# Editing a minibinder against a Bacillaceae integrase/recombinase

The target was an integrase/recombinase from Bacillaceae, possibly a single domain of it.

Target sequence: MKNNDFQELLQNFFLKWMMGQKKVSPSTIQAYKDTFRILLKYMNEEHGVKAISISMEAIDADAIIGFLHYLENNRRNTFRTVNNRLAAIKSFMEYVSYECPEYSGTVRKIKAIPFRK

Starting minibinder: DKEIKELLKKLKKQLKKIKKTKGYSSFARIIISAIYYAIESGSFDSFKEVFDKIDKFKKKPLNKDEKKFLKLLHELRFLLMFSDKEEIIKVIK

Computed backbone of the complex, before any changes:
């Protein structure tokens, strides 16, 4: 298991997957980048973890649920915004499952997180 | 961002450790200058082009100092990719 799997996977998600597929608009790419920028700040503020040190193990279902509550309660985001942030995370996790099947358990749990209604 | 400022300082220090070897030092200086320019101008589109050139650099083998320099560059790429543009500009003081 590599210490830098998360950083490599996230960069390649944008560079190879989203930008390489050509169907993803620049505005969607920016919205997804904003999601992960906010997630990285949350992880640092809540868990004391530097962005370059975040592991794939730190990005588990409990961490993502905590992030969604943070968006709702601390940033006062609407259900629509919270759901858009979750959709970006689920899309990244699907890419992770393609590239690194060893994380399939974590991916499955995060994809099961329900959208807000 | 404090993380980006720290990495830029480490990159400058690491660049000084790279001995003059067959153009690598010149390559590394050009890369650092391009990164500073992109940050100051707020034009992050050029980062892809800069980092594509790094990935294509075929000097083999790389010594310990050169490998560490590349590692720090890739860490910086990650941080710049997911940072607020205005926050990055504030780090350059």
């Amino acid at each position: 298991m590599k210490n830098n799997d998360f950083q490599e996977l996230l960069q390649n998600f944008f560079l190879k997957w989203m930008m390489g597929q050509k169907k993803v608009s620049p505005s969607t790419i920016q919205a997804y980048k904003d999601t992960f920028r906010i997630l990285l700040k949350y992880m640092n503020e809540e868990h004391g973890v530097k962005a370059i040190s975040i592991s794939m193990e730190a990005i588990d279902a409990d961490a993502i649920i905590g992030f969604l509550h943070y968006l709702e309660n601390n940033r006062r985001n609407t259900f629509r915004t919270v759901n858009n942030r979750l959709a970006a995370i689920k899309s990244f996790m699907e890419y992770v499952s393609y590239e690194c099947p060893e994380y399939s358990g974590t991916v499955r749990k995060i994809k099961a997180i329900p959208f807000r209604k | 961002d404090k993380e980006i400022k720290e990495l830029l300082k480490k990159l400058k220090k690491q660049l000084k450790k790279i001995k003059k070897t067959k153009g690598y030092s010149s390559f590394a200086r050009i890369i650092i200058s391009a990164i500073y320019y992109a940050i100051e101008s707020g034009s992050f589109d050029s980062f892809k082009e800069v980092f594509d050139k790094i990935d294509k650099f075929k000097k083999k083998p790389l010594n310990k100092d050169e490998k560490k320099f590349l590692k720090l560059l890739h860490e910086l790429r990650f941080l710049l990719m997911f940072s607020d543009k205005e926050e990055i500009i504030k780090v350059i003081k």

All structures and binding outcomes here were predicted by computation, and none was measured experimentally.

## Round 1: Glu3Asp and Arg77Lys

With Glu3Asp and Arg77Lys, predicted affinity was essentially unchanged, so the starting design remained the parent. Glu3, in the binder's first helix, had rested against target Lys50 and hydrogen-bonded to the backbone of Ala51 and Ile52. The shorter aspartate only brushed Lys50, and binder Glu6 lost its salt bridge to that lysine, suggesting that these loop contacts were dispensable. Lys77, like the arginine, grazed target Gln11 and Leu15.

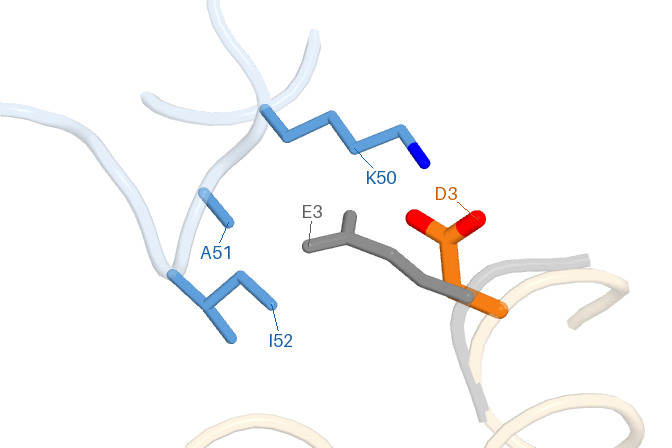
Glu3Asp beside target Lys50, Ala51 and Ile52, with the old side chain in gray, the new one in orange and target residues in blue. Only one of the repeated predictions is pictured each time, with dashes for its possible hydrogen bonds; some don't hold up in repeat predictions, and the text doesn't count them.

## Round 2: Phe82Val and Glu87Gln

Phe82Val and Glu87Gln lowered predicted affinity and were discarded. From the binder's fourth helix, Phe82 had reached a largely hydrophobic patch formed by target Leu10, Phe14, Lys33, Phe36 and Leu40. Valine retained only Leu40, probably being too small to fill the space. Gln87 also gave up a marginal contact with target Lys41.

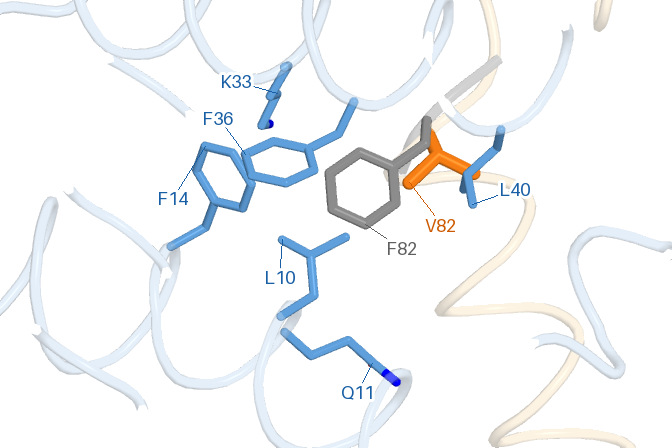
Phe82Val with target Leu10, Phe14, Lys33, Phe36 and Leu40.

## Round 3: Leu79Met and Phe82Gly

Predicted affinity fell sharply with Leu79Met and Phe82Gly, and the parent was kept. The variant could not be placed reliably on the target. Leu79 had lain against target Ile52, but the likelier cause was glycine, which removed the ring at position 82 and tends to destabilize helices.

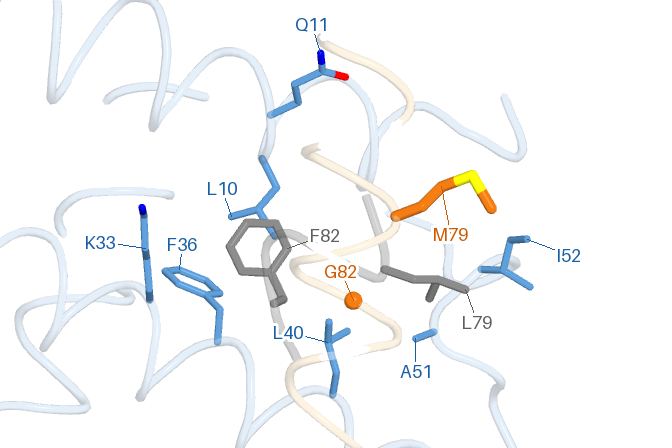
Phe82Gly and Leu79Met near target Leu10, Phe36, Leu40 and Ile52.

## Round 4: Glu75Arg and Phe78Ile

Glu75Arg with Phe78Ile caused a large decrease in predicted affinity and was rejected. No dependable complex emerged. In the parent's fourth helix, Glu75 had touched target Ile52, while Phe78 covered Gln7, Leu10, Gln11, Leu40 and Ala51. Branched isoleucine may have matched that broad surface poorly, although the charge reversal could also have contributed.

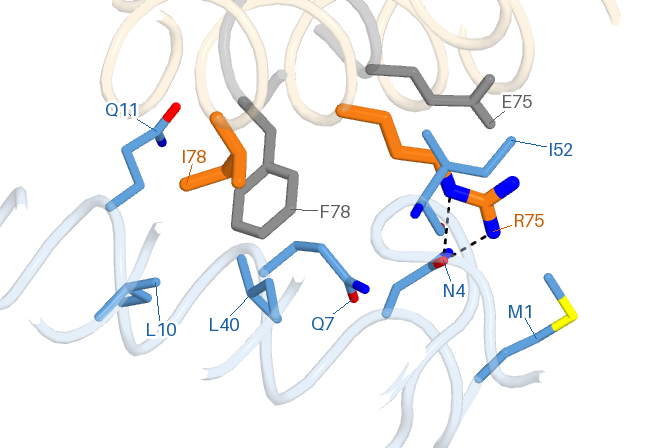
Phe78Ile and Glu75Arg near target Gln7, Leu10, Gln11, Leu40 and Ile52.

## Round 5: Met81Trp and Asp84Tyr

Predicted affinity decreased with Met81Trp and Asp84Tyr, so neither was retained. Binder Met81 had contacted target Gln11, Phe14, Leu15 and Lys33. Tryptophan traded Gln11 for Met19 and added a backbone hydrogen bond with Lys33. In the binder's following loop, Tyr84 lost the aspartate's light contact with target Arg37. Extra bulk or the missing negative charge may have outweighed the new contacts.

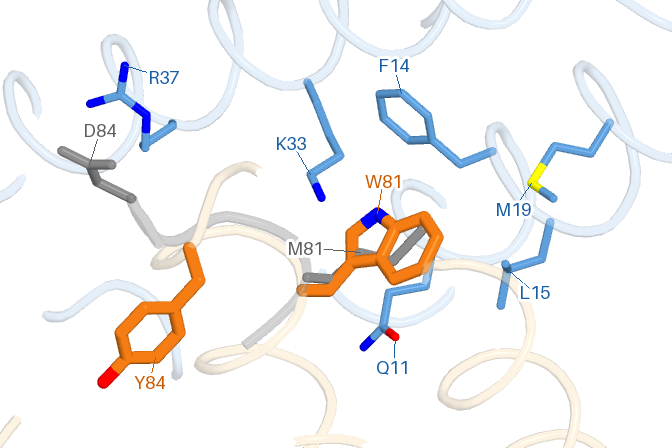
Met81Trp and Asp84Tyr with target Gln11, Phe14, Leu15, Met19, Lys33 and Arg37.

## Round 6: His74Ile and Asp84Glu

His74Ile and Asp84Glu left predicted affinity about level, and the parent stood. The longer Glu84 formed a salt bridge with target Arg37. Ile74, replacing a histidine with no stable contact, made a backbone hydrogen bond with target Gln11, to which binder Arg77 also bonded. These gains may have been offset as binder Glu75 left target Ile52 and binder Met81 left target Lys33.

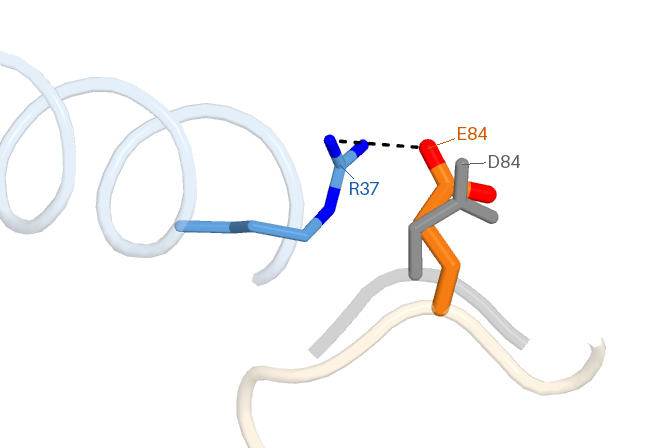
Asp84Glu beside target Arg37.

## Round 7: Phe78Leu and Glu87Asp

Under Phe78Leu and Glu87Asp, predicted affinity fell, and both were dropped. Leu78 kept target Gln7, Gln11 and Ala51 and reached Ile52, but lost Leu10 and Leu40, suggesting shallower hydrophobic packing. Asp87 made no lasting contact, and the binder's first helix lost its polar bonds to the target loop. New interactions elsewhere, including a salt bridge from binder Asp84 to target Arg37, did not compensate.

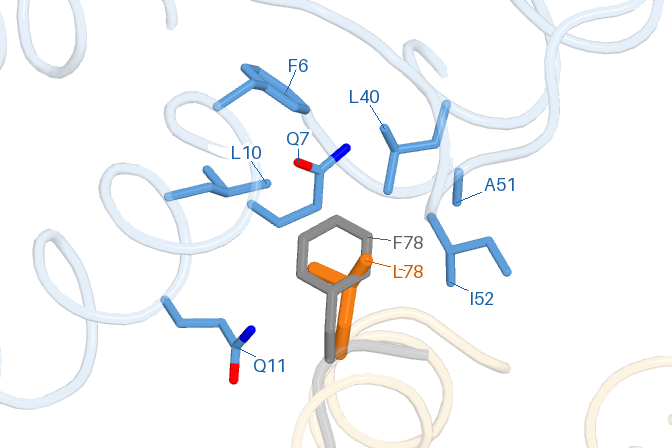
Phe78Leu with target Gln7, Leu10, Gln11, Leu40, Ala51 and Ile52.

## Round 8: Glu3Met and Phe82Tyr

Combining Glu3Met with Phe82Tyr decreased predicted affinity steeply, leaving the parent in place. No reliable binding arrangement was found. Tyrosine's hydroxyl may have been crowded or left without a partner in the target's hydrophobic patch. Methionine also removed the hydrogen-bonding side chain of Glu3, though round 1 had tolerated losing those bonds.

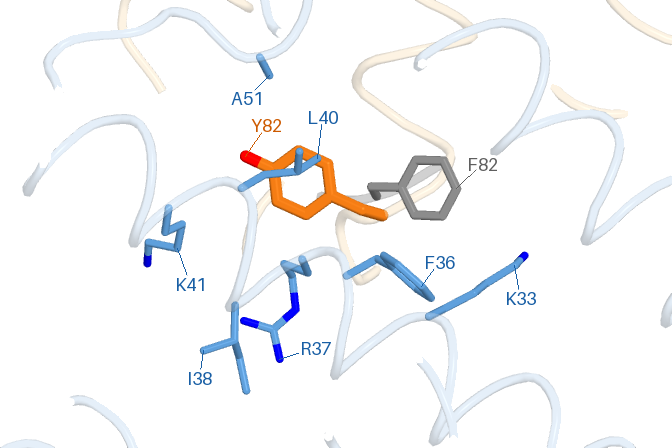
Phe82Tyr, laid onto the parent's pose, near target Lys33, Phe36, Arg37 and Leu40.

## Round 9: His74Ser and Arg77Leu

Predicted affinity rose with His74Ser and Arg77Leu, and this variant became the parent. Both new side chains, on the fourth helix, only skimmed target Gln11. The larger changes lay on the binder's third helix, where Phe44 gained target Phe14 and Ile29, and Phe51 gained target Leu15. Binder Met81 meanwhile lost target Phe14 and Lys33. The smaller side chains may have let the third helix settle closer, but their contributions could not be separated.

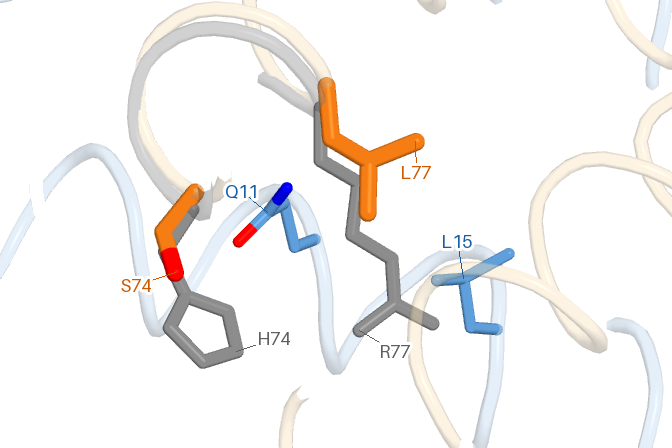
Arg77Leu and His74Ser beside target Gln11 and Leu15.

## Round 10: Glu3Gln and Phe78Ser

Glu3Gln and Phe78Ser produced a large fall in predicted affinity and were not kept. Ser78 hydrogen-bonded to target Gln11 but lost all the packing of the ring, the probable main cost. Gln3 barely reached target Lys50 and Ile52, and binder Phe51 separated from target Lys16.

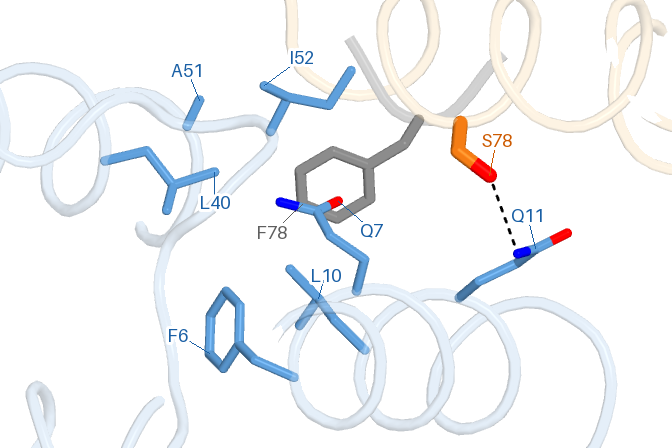
Phe78Ser with target Gln7, Leu10, Gln11, Leu40 and Ala51.

## Round 11: Phe44Met and Glu75Gln

Phe44Met and Glu75Gln increased predicted affinity, and both were carried forward. Met44 retained the phenylalanine's contacts with target Phe14, Met19 and Ile29 but not Lys33, while Gln75 lay against target Ile52 as the glutamate had. Flexible methionine may have fitted its hydrophobic neighbors better, or a neutral residue may have suited Ile52. The contacts alone did not explain the gain.

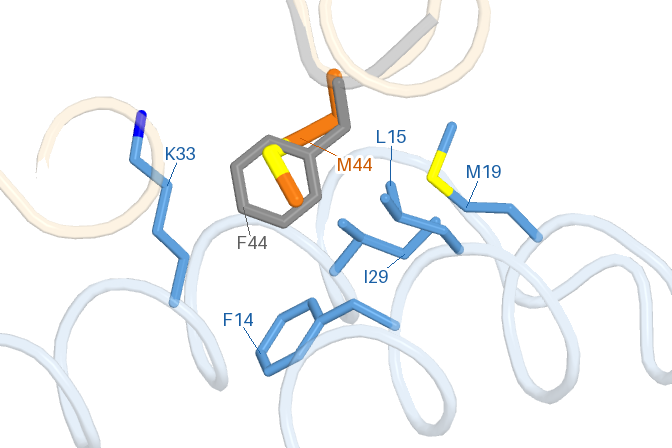
Phe44Met with target Phe14, Leu15, Met19, Ile29 and Lys33.

## Round 12: Glu3Ser and Leu79Trp

With Glu3Ser and Leu79Trp, predicted affinity increased, giving a new parent. Ser3 lost the hydrogen bonds to the target loop, Trp79 lost the leucine's contact with target Ile52, and binder Glu6 no longer paired with target Lys50. However, binder Met44 gained target Lys33, and binder Phe78 gained target Phe6. The benefit therefore appeared indirect, perhaps arising from a small shift in how the binder sat.

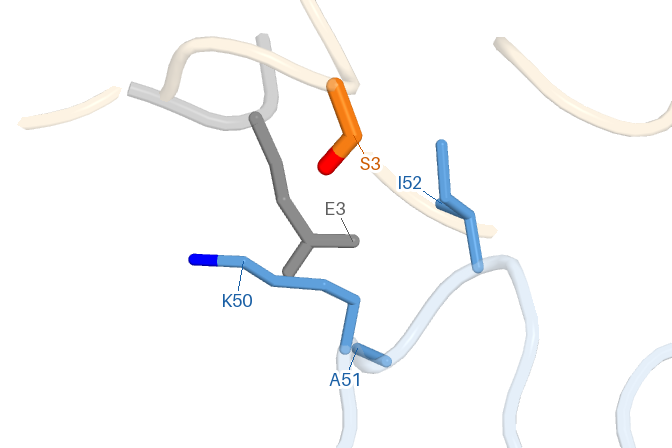
Glu3Ser beside target Lys50, Ala51 and Ile52.

## Round 13: Leu7Ser and Lys68Glu

Predicted affinity fell heavily after Leu7Ser and Lys68Glu, which were discarded. Neither position, in the first and fourth helices respectively, held a stable target contact before or after. Binder Phe78 lost target Phe6 and binder Trp79 gained target Ala51, which hardly explained so large an effect. Replacing leucine with serine may have loosened the binder's own helical packing.

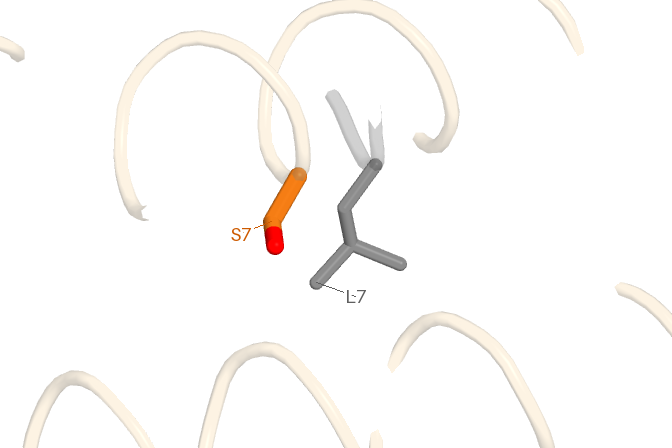
Leu7Ser, with no target residue close enough to be drawn.

## Round 14: Leu15Val and Phe78Thr

Leu15Val with Phe78Thr sharply decreased predicted affinity, so the parent was unchanged. Binder position 15 stayed clear of the target. Thr78 touched target Gln7 and hydrogen-bonded to Gln11, but lost Phe6, Leu10 and Ala51, and binder Met81 also left target Gln11. As with serine, a polar bond seemed a poor substitute for aromatic packing.

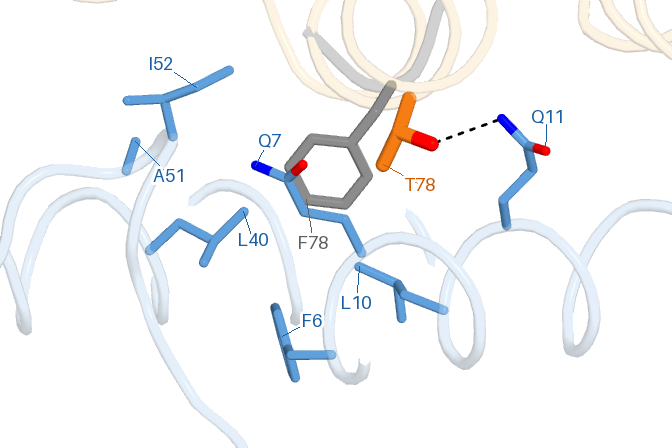
Phe78Thr with target Phe6, Gln7, Leu10, Gln11 and Ala51.

## Round 15: Lys71Gln and Phe82Leu

Predicted affinity fell with Lys71Gln and Phe82Leu, and the pair was rejected. Leu82 kept target Lys33 and made a backbone hydrogen bond with Arg37, but lost Leu10, Phe14, Phe36 and Leu40. Binder Phe78 also lost target Phe6 and Ala51, and Gln71 gave up a faint contact with target Asn4. Hydrophobicity without the ring's shape was apparently insufficient at position 82.

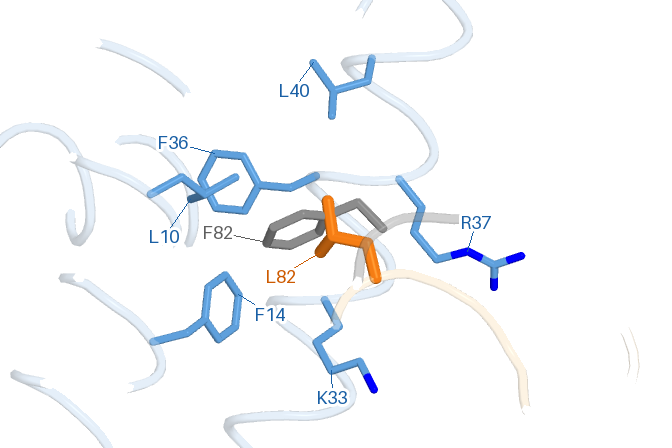
Phe82Leu with target Leu10, Phe14, Lys33, Phe36, Arg37 and Leu40.

## Round 16: Ser46Pro and Phe57His

Ser46Pro and Phe57His decreased predicted affinity and were set aside. Both lay in the binder's third helix, with no persistent target contact in either design. Binder Phe51 moved from target Gln11 to Asn12, and binder Phe78 picked up target Gln11. Proline may have distorted the helix, or histidine weakened its internal packing, but the contacts did not settle the cause.

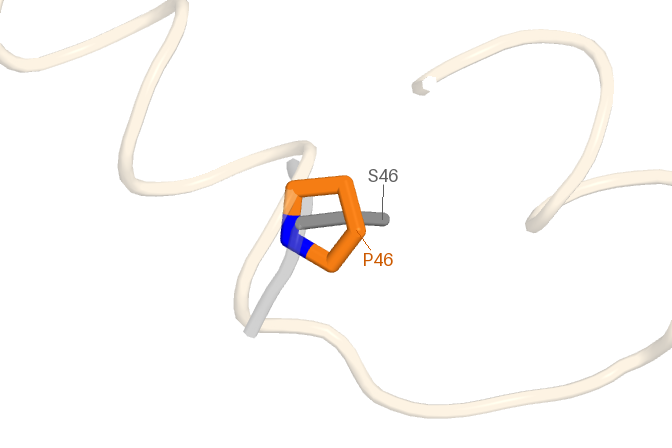
Ser46Pro, with no target residue near enough to be shown.

## Round 17: Lys22Gly and Phe78Thr

A large decrease in predicted affinity followed Lys22Gly and Phe78Thr, and the parent was retained. Position 22, in a binder loop, had no stable target contact either way. Thr78 again lost target Phe6, Leu10 and Ala51, contacting only Gln7 and Gln11. Hydrogen bonds to target Gln11 from both Thr78 and binder Ser74 did not make up the loss.

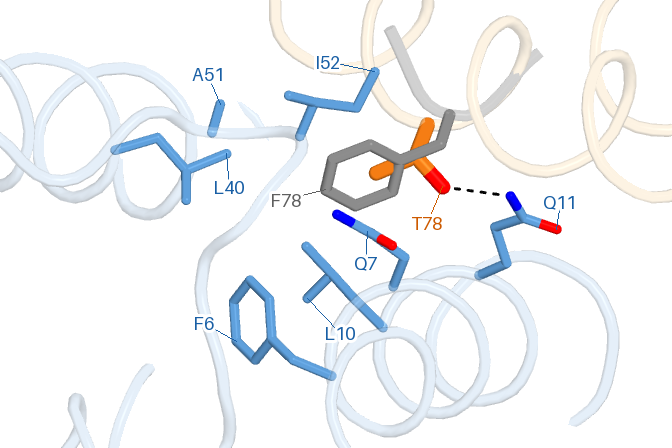
Phe78Thr near target Phe6, Gln7, Leu10, Gln11 and Ala51.

## Round 18: Pro61Lys and Phe78Thr

Pro61Lys and Phe78Thr made predicted affinity fall steeply, and neither was adopted. Binder loop position 61 remained out of contact. Thr78 hydrogen-bonded to target Gln11 and the Gln7 backbone, but lacked the ring's hydrophobic contacts. Similar outcomes with three different partner edits pointed strongly to Phe78Thr, although it was never tested alone.

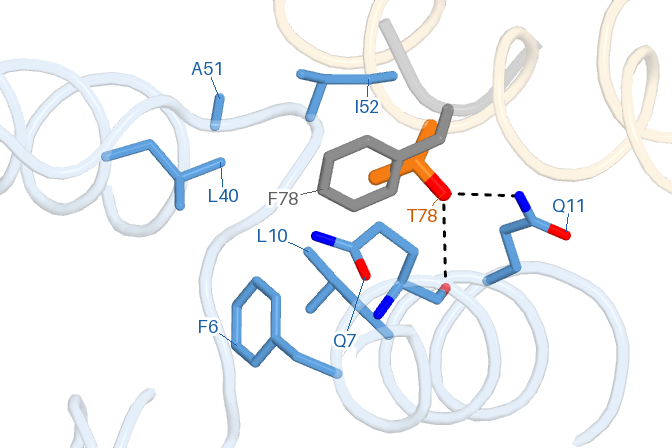
Phe78Thr among target Phe6, Gln7, Leu10, Gln11 and Ala51.

## Round 19: Met44Ser and Asp84Leu

With Met44Ser and Asp84Leu, predicted affinity decreased greatly, and the parent was kept. Ser44 still touched target Met19 and hydrogen-bonded to Lys33, but lost Phe14 and Ile29. Leu84 abolished the salt bridges that the parent's aspartate had made with target Arg37 and Lys41. Hydrophobic packing and charge pairing were lost together, so either could have dominated.

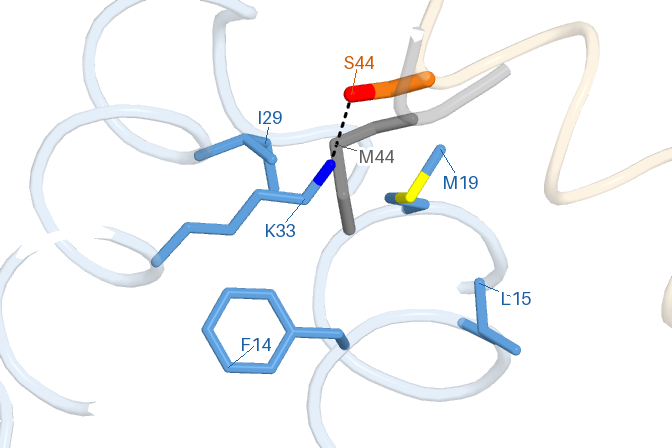
Met44Ser with target Phe14, Leu15, Met19, Ile29 and Lys33.

## The best design

The round 12 variant was best overall, carrying Glu3Ser, Phe44Met, His74Ser, Glu75Gln, Arg77Leu and Leu79Trp. Its interface was modelled with confidence, and its predicted affinity was far higher than that of the starting design.

Final sequence: DKSIKELLKKLKKQLKKIKKTKGYSSFARIIISAIYYAIESGSMDSFKEVFDKIDKFKKKPLNKDEKKFLKLLSQLLFWLMFSDKEEIIKVIK

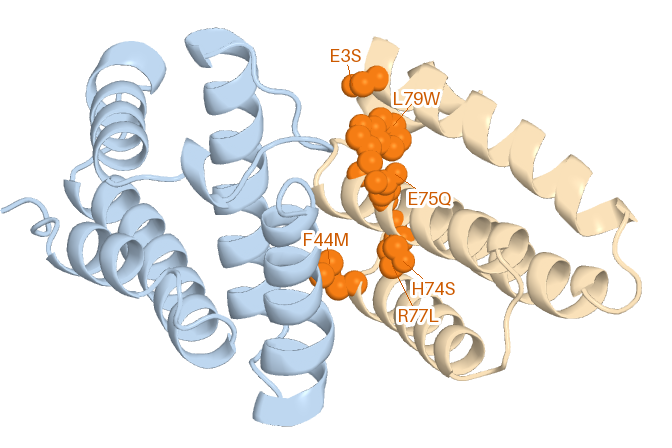
The final complex, with the target in pale blue, the binder in pale orange and side chains that differ from the start as orange spheres.

## What the predictions favored

The predictions favored phenylalanine at binder positions 78 and 82. Phe78 covered target Phe6, Gln7, Leu10 and Ala51, while Phe82 met Leu10, Phe14, Lys33, Phe36 and Leu40. Every variant that replaced either ring lost predicted affinity, whether the substitute was aliphatic, polar or, at 82, tyrosine.

Around these anchors, the predictions favored a hydrophobic side chain at binder position 44, with methionine in the best design, facing target Phe14, Met19 and Ile29. Binder Phe51 and Met81 flanked target Gln11 and Leu15, and binder Lys48 lay against target Met19. Serine at 74 and leucine at 77 were favored as a pair beside target Gln11. An acidic residue at 84 appeared to suit target Arg37 and Lys41, whereas polar bonds from the binder's first helix to the target loop were dispensable.

Because edits came in pairs, these individual preferences remained inferences. Overall, the predictions argued against trading hydrophobic packing for hydrogen bonds, removing the charge at 84, and making substitutions likely to disturb the binder's helices, even away from the interface.